The starting design is an 84-residue helical minibinder that rests its first two helices against an archaeal dinitrogenase iron-molybdenum cofactor biosynthesis domain-containing protein.

Target sequence: MTNKVGIPVNGSNVSGPGEGTEIHIFEVENTKYKLVESYENPAIKATSTRGIHMLKSVLSKNVNAIIVSEIGAPGVNFLKNKIKIYYANNMNENEAMEFYINSKLEEITVATHESPHHDGNTHKL

Starting design: SIITLKDLKEELAEIDEIIEEFKKQGDPSALKEFLTQVVSELKKLLEEVEKEAEEDEEDDEELKQIAKELKKFMKKLKKEIKKL

On the binder's first helix, Glu11 hydrogen-bonds to the target loop at Thr47 and Ser48, while Ile18 and Phe22 cover a patch around target Phe78. On the second, Phe34, Val38 and Glu41 meet target Thr49. All structures and outcomes here come from computation, not experiment. Every replacement is made in the binder, and each design is built on and compared with the best design so far.

Problem: With lysine 44 to alanine and leucine 45 to tyrosine, which way does binding move?

Solution: Upward: predicted binding improves. On the second helix, position 44 has no lasting target contact before or after, and Tyr45 lies against target Thr47 as leucine did. Nearby, Phe34 gains contact with target Ile52, and Leu42 with target Ser48. The broader ring or the helix-friendly alanine may seat this helix better. Both replacements are carried forward.

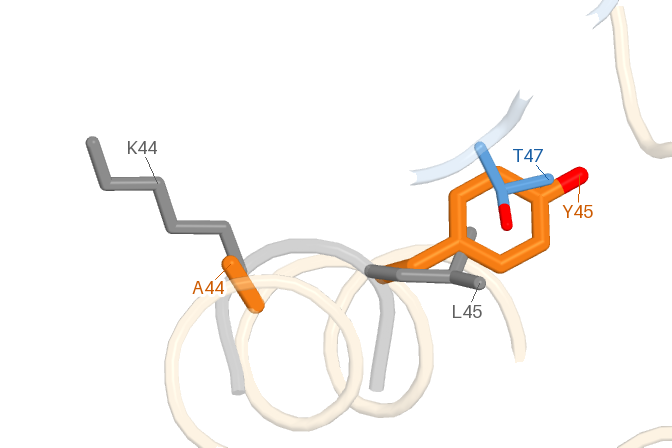
Leucine 45 to tyrosine and lysine 44 to alanine are shown with target Thr47, with old side chains gray, new ones orange and the target blue. Only one of the repeated predictions is pictured each time, with dashes for its possible hydrogen bonds; the text goes by what most predictions agree on, which may be fewer bonds.

Problem: Do isoleucine 3 to valine and isoleucine 15 to threonine strengthen, weaken or preserve binding?

Solution: They strengthen it greatly, by this estimate. Val3, in the binder's opening loop, keeps the contact with target Thr47. On the first helix, Ile15 only grazed the target, whereas Thr15 hydrogen-bonds to target His53. A small hydroxyl-bearing side chain plausibly suits this polar spot, though the two effects are not separated. Both are kept.

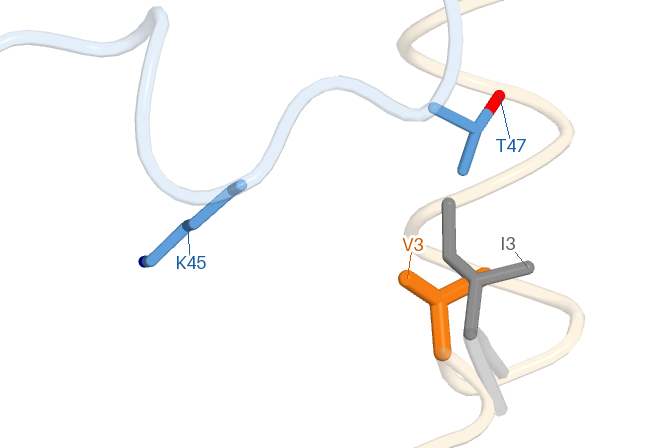
Isoleucine 3 to valine is shown with target Lys45 and Thr47.

Problem: Are alanine 13 to lysine and glutamate 33 to glutamine bad news for binding?

Solution: Neither good nor bad, in the prediction. Position 13 has no steady partner on the target either way. Gln33, on the second helix, still touches target Pro74 but lacks glutamate's hydrogen bond to target Asn77, suggesting that this bond adds little. Neither replacement is kept.

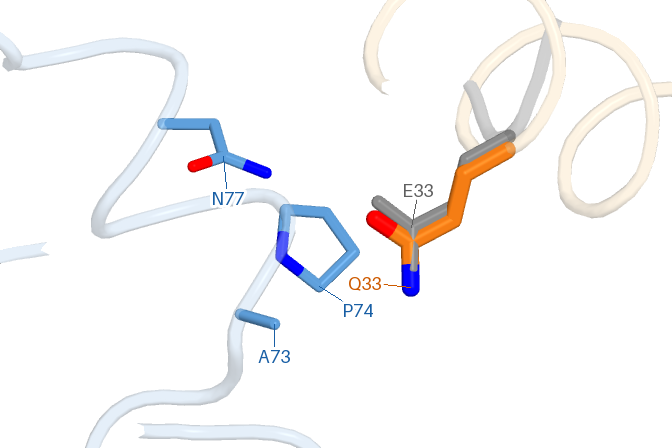
Glutamate 33 to glutamine is shown with target Ala73, Pro74 and Asn77.

Problem: Glutamate 14 to phenylalanine with phenylalanine 34 to isoleucine would impair recognition of the target. True?

Solution: True, predicted recognition is severely impaired. Phe14 touches target His53 and Lys56 as glutamate did, but Ile34 only brushes target Thr49 and Ile52, where the ring rested. Despite some new contacts elsewhere, Thr15 loses its bond to target His53, and Glu11 its bond to the backbone of target Ser48. Added bulk at 14, the missing ring at 34, or both could be responsible. The pair is dropped.

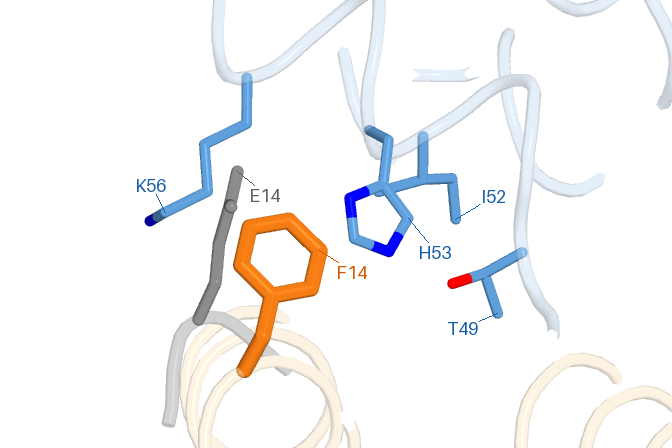
Glutamate 14 to phenylalanine is shown with target Thr49, Ile52, His53 and Lys56.

Problem: In which direction, if any, do valine 3 to isoleucine and leucine 42 to glutamine shift binding?

Solution: Predicted binding stays about level. Ile3 still meets target Thr47, while Gln42 makes weaker contact with target Ser48 than leucine did. Restoring isoleucine at no clear cost hints that threonine 15 mattered more in the earlier gain. Yet its bond to target His53 disappears here, so that bond alone is an unlikely explanation. Val3 and Leu42 stay.

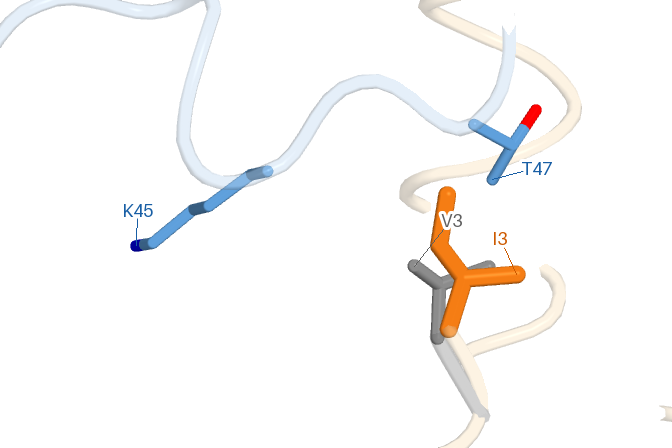
Valine 3 to isoleucine is shown with target Lys45 and Thr47, the old binder overlaid on the new pose.

Problem: What is your best estimate for glutamate 11 to phenylalanine with tyrosine 45 to tryptophan: stronger, weaker or preserved binding?

Solution: Much weaker, by this estimate. Glu11 bonded to the backbone of target Thr47 and Ser48 and to the Thr47 side chain. Phenylalanine cannot make these bonds and lies against target Thr49 and His53 instead. The binder shifts, and position 45 trades target Thr47 for target Lys45. Losing a polar anchor is a likely cause, though the larger tryptophan may contribute. Both are discarded.

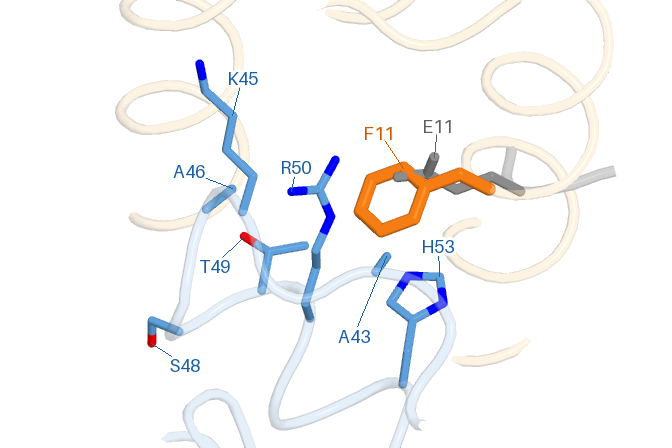
Glutamate 11 to phenylalanine is shown with target residues including Ala46, Ser48, Thr49 and His53.

Problem: May I ask whether phenylalanine 34 to leucine and valine 38 to isoleucine are bad news for binding?

Solution: Yes, very bad news, as modelled. Leu34 loses the ring's contact with target Ile52 and only skims Thr49. Ile38 sits closer to target Thr49 than valine did, but Ile18 loses target Phe78 and Val3 loses target Thr47. A second setback involving an aliphatic residue at 34 suggests that the flat ring matters, although neither design tests it alone. The pair is not kept.

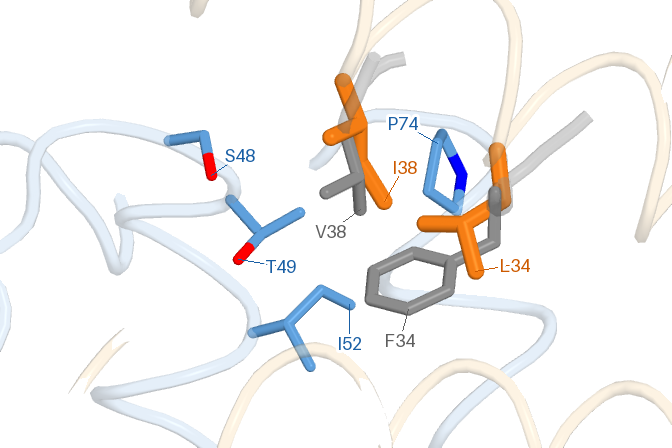
Phenylalanine 34 to leucine and valine 38 to isoleucine are shown with target Ser48, Thr49, Ile52 and Pro74.

Problem: Glutamate 33 to glutamine, lysine 71 to arginine and lysine 72 to alanine would impair recognition. True?

Solution: Not true; computed recognition holds about steady. This time Gln33 retains both the contact with target Pro74 and the bond to target Asn77, as an amide can. Positions 71 and 72, on the third helix, do not engage the target before or after. The best design so far is unchanged.

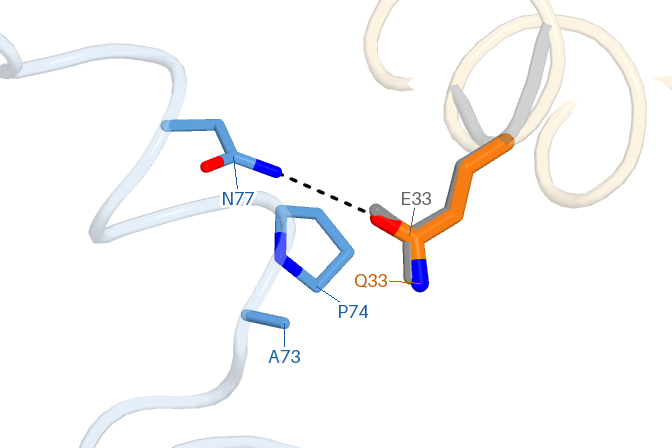
Glutamate 33 to glutamine is shown with target Ala73, Pro74 and Asn77, the old binder overlaid on the new pose.

Problem: For glutamate 14 to threonine, glutamate 21 to aspartate and glutamate 61 to alanine, what is the direction of any change?

Solution: Upward: binding is predicted to improve. Thr14 keeps contact with target His53 but releases target Lys56, as does the binder's Glu17. The shorter Asp21 forms a salt bridge with that lysine, where Glu21 paired with target Lys82, and still touches target Phe78. Position 61, on the third helix, makes no steady contact in either form. The new charge pairing may help, but no replacement is isolated. All three are carried forward.

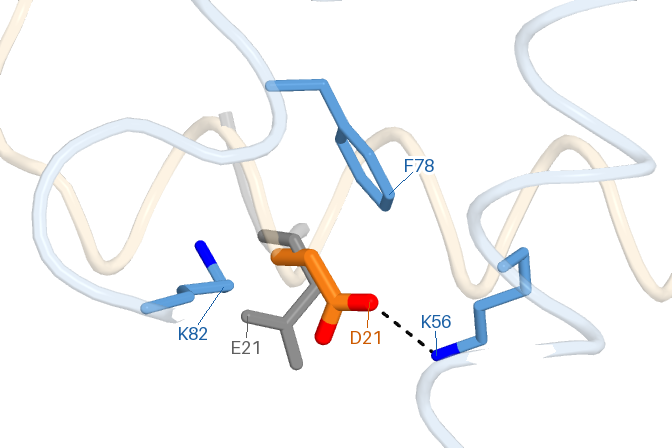
Glutamate 21 to aspartate is shown with target Lys56, Phe78 and Lys82.

Problem: Would you expect leucine 8 to valine and aspartate 27 to histidine to strengthen, weaken or preserve binding?

Solution: They weaken it sharply, by this estimate, and no reliable bound arrangement emerges. Leu8 only grazed target Thr47, and Asp27, in the loop after the first helix, has no steady contact in the best design so far, so contacts do not explain this. Valine's lower helix preference might disturb the binder's own fold. Neither is kept.

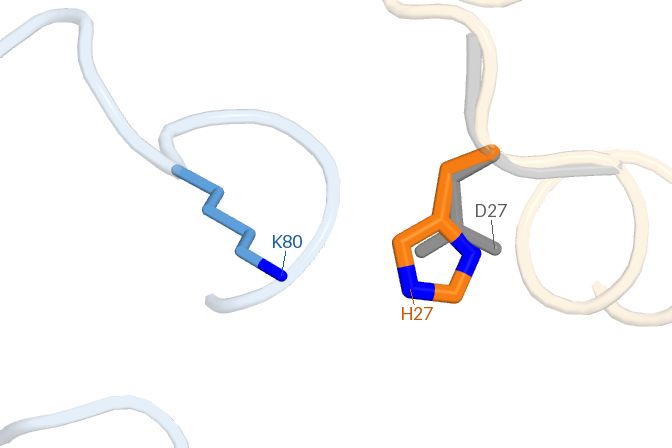
Aspartate 27 to histidine is shown with target Lys80, the variant overlaid on the earlier design's pose.

Problem: Do glutamate 11 to serine, isoleucine 18 to leucine and leucine 42 to threonine spell bad news?

Solution: Yes, predicted binding falls. Ser11 keeps the hydrogen bonds to target Thr47 but not the one to the Ser48 backbone. Leu18 loses target His53, and Thr42 only brushes the target loop where leucine rested. Serine's hydroxyl seems to do part of glutamate's job, but any of these losses could count. All three are dropped.

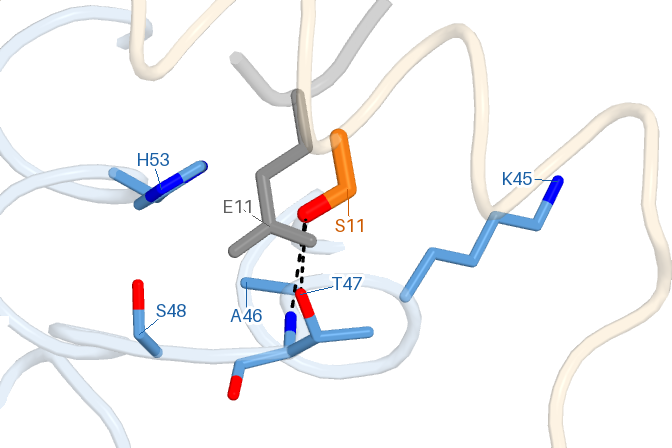
Glutamate 11 to serine is shown with target Lys45, Ala46, Thr47, Ser48 and His53.

Problem: Phenylalanine 34 to histidine with glutamine 37 to asparagine would impair recognition. True?

Solution: True, modelled recognition suffers. His34 still lies against target Thr49 and Ile52, but the shorter Asn37 nearly loses glutamine's contact with target Thr49, and Phe22 loses target Asn77. Histidine may preserve the ring's fit while offering a less hydrophobic surface, and the reduced reach at 37 may also cost something. Neither is adopted.

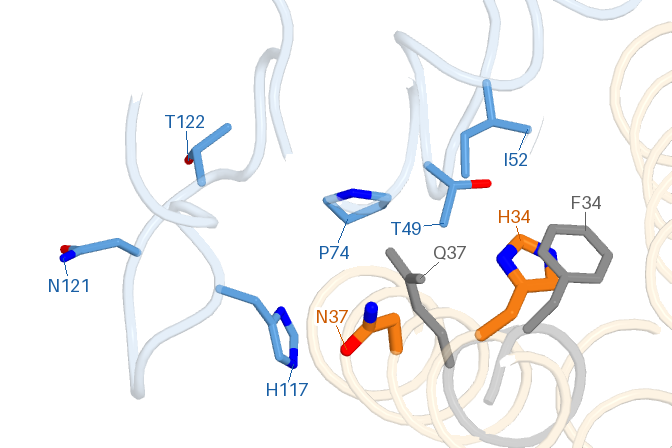
Phenylalanine 34 to histidine and glutamine 37 to asparagine are shown with target residues including Thr49, Ile52 and Pro74.

Problem: Which way does binding go with glutamine 25 to serine and tyrosine 45 to arginine?

Solution: Steeply downward, in the prediction. Gln25, at the end of the first helix, bonded to the backbone of target Asn77 and Phe78. Serine, apparently too short, makes no lasting contact. Arg45 still touches target Thr47 but exchanges an aromatic ring for a flexible, charged chain. Either could contribute, and both are set aside.

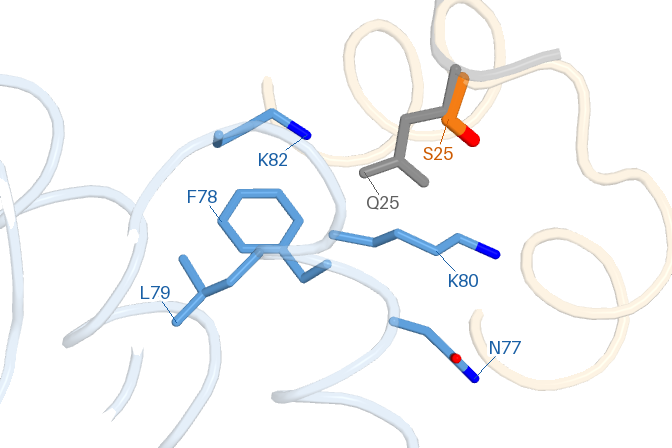
Glutamine 25 to serine is shown with target Asn77, Phe78, Leu79, Lys80 and Lys82.

Problem: Is binding strengthened, weakened or preserved by valine 3 to tryptophan, threonine 14 to tyrosine and glutamate 33 to arginine?

Solution: Greatly weakened, by this estimate. Val3 rested on target Thr47 and Thr14 on target His53, while Glu33 skimmed target Pro74 and Asn77. All three side chains grow, so crowding is plausible, but the binder cannot be placed reliably enough to read new contacts. None is kept.

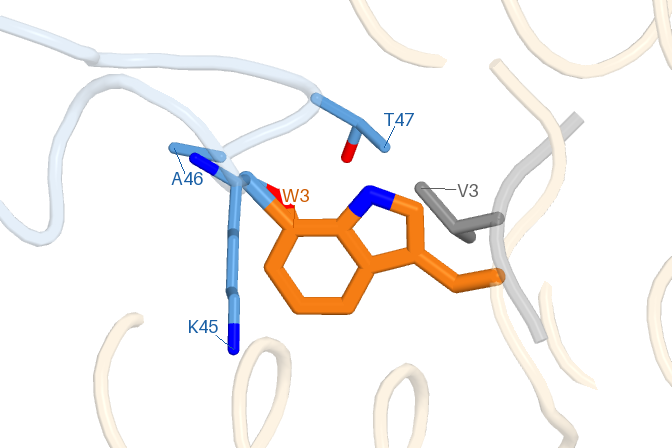
Valine 3 to tryptophan is shown with target Lys45, Ala46 and Thr47.

Problem: Would glutamate 11 to leucine with phenylalanine 34 to histidine be bad news for the binder?

Solution: Yes, predicted binding drops a long way. Leu11 touches target Lys45 and Ala46 but makes none of glutamate's hydrogen bonds, and His34 holds target Thr49 without Ile52. The earlier design with His34 lost less, which points toward the missing bonds at 11, though the accompanying replacements differ. Both are discarded.

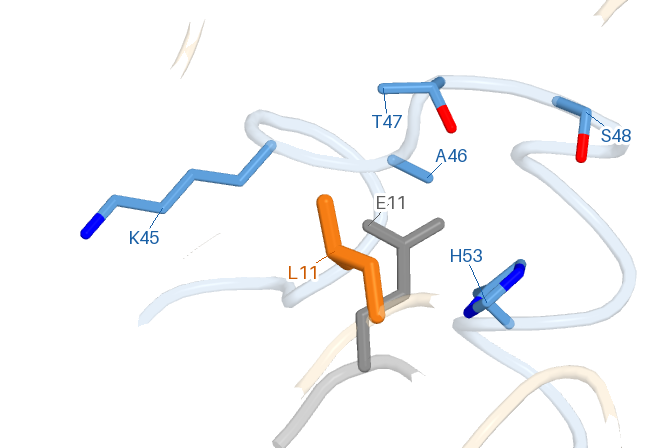
Glutamate 11 to leucine is shown with target Lys45, Ala46, Thr47, Ser48 and His53.

Problem: Glutamate 33 to tryptophan with glutamate 41 to tyrosine would impair recognition. True?

Solution: True, and heavily so in the prediction, which gives no trustworthy placement of the binder. Glu33 was marginal, but Glu41 lay against target Ser48 and Thr122 and bonded to the backbone of target Thr49. Losing that bond or accommodating two large rings could be the cause. Neither replacement is kept.

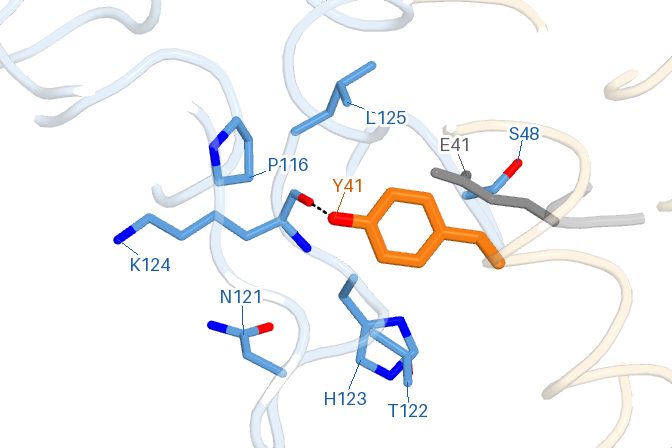
Glutamate 41 to tyrosine is shown with target residues including Ser48, Pro116 and Thr122.

The best design overall combines Val3, Thr14, Thr15, Asp21, Ala44, Tyr45 and Ala61. It is predicted to bind far better than the start, with a confidently modelled interface.

Final design: SIVTLKDLKEELATTDEIIEDFKKQGDPSALKEFLTQVVSELKAYLEEVEKEAEEDEEDDAELKQIAKELKKFMKKLKKEIKKL

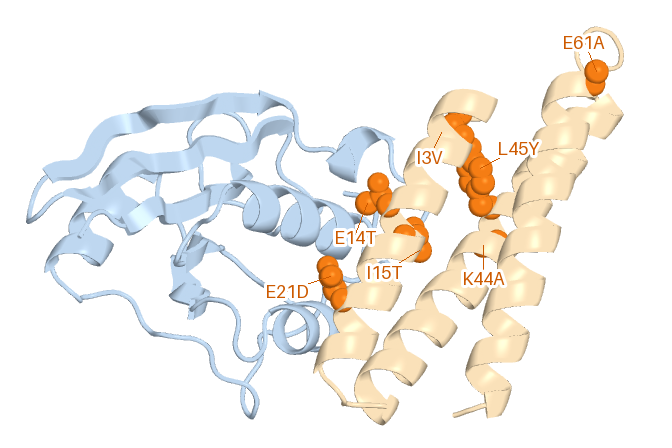
The final complex shows the target in pale blue and the binder in pale orange, with side chains that differ from the start as orange spheres.

The predictions favor a binder whose polar side chains reach the target's backbone: Glu11 for target Thr47 and Ser48, Glu41 for target Thr49, and Gln25 for target Asn77 and Phe78. Between these anchors they favor hydrophobic packing, with Ile18 and Phe22 around target Phe78 and a phenylalanine at 34 against target Thr49 and Ile52. Small threonines at 14 and 15 appear to suit target His53, and aspartate at 21 pairs with target Lys56. The binder's Val3, Gln37, Leu42 and Tyr45 line the target loop from Thr47 to Thr49.

Because the replacements come in groups, these preferences are inferences. The predictions argue against hydrophobic residues at 11, shortening 25, replacing the phenylalanine at 34, and introducing large aromatics at 3, 14, 33 or 41. They also counsel care with Leu8 and Asp27, whose joint replacement is costly even though they scarcely meet the target.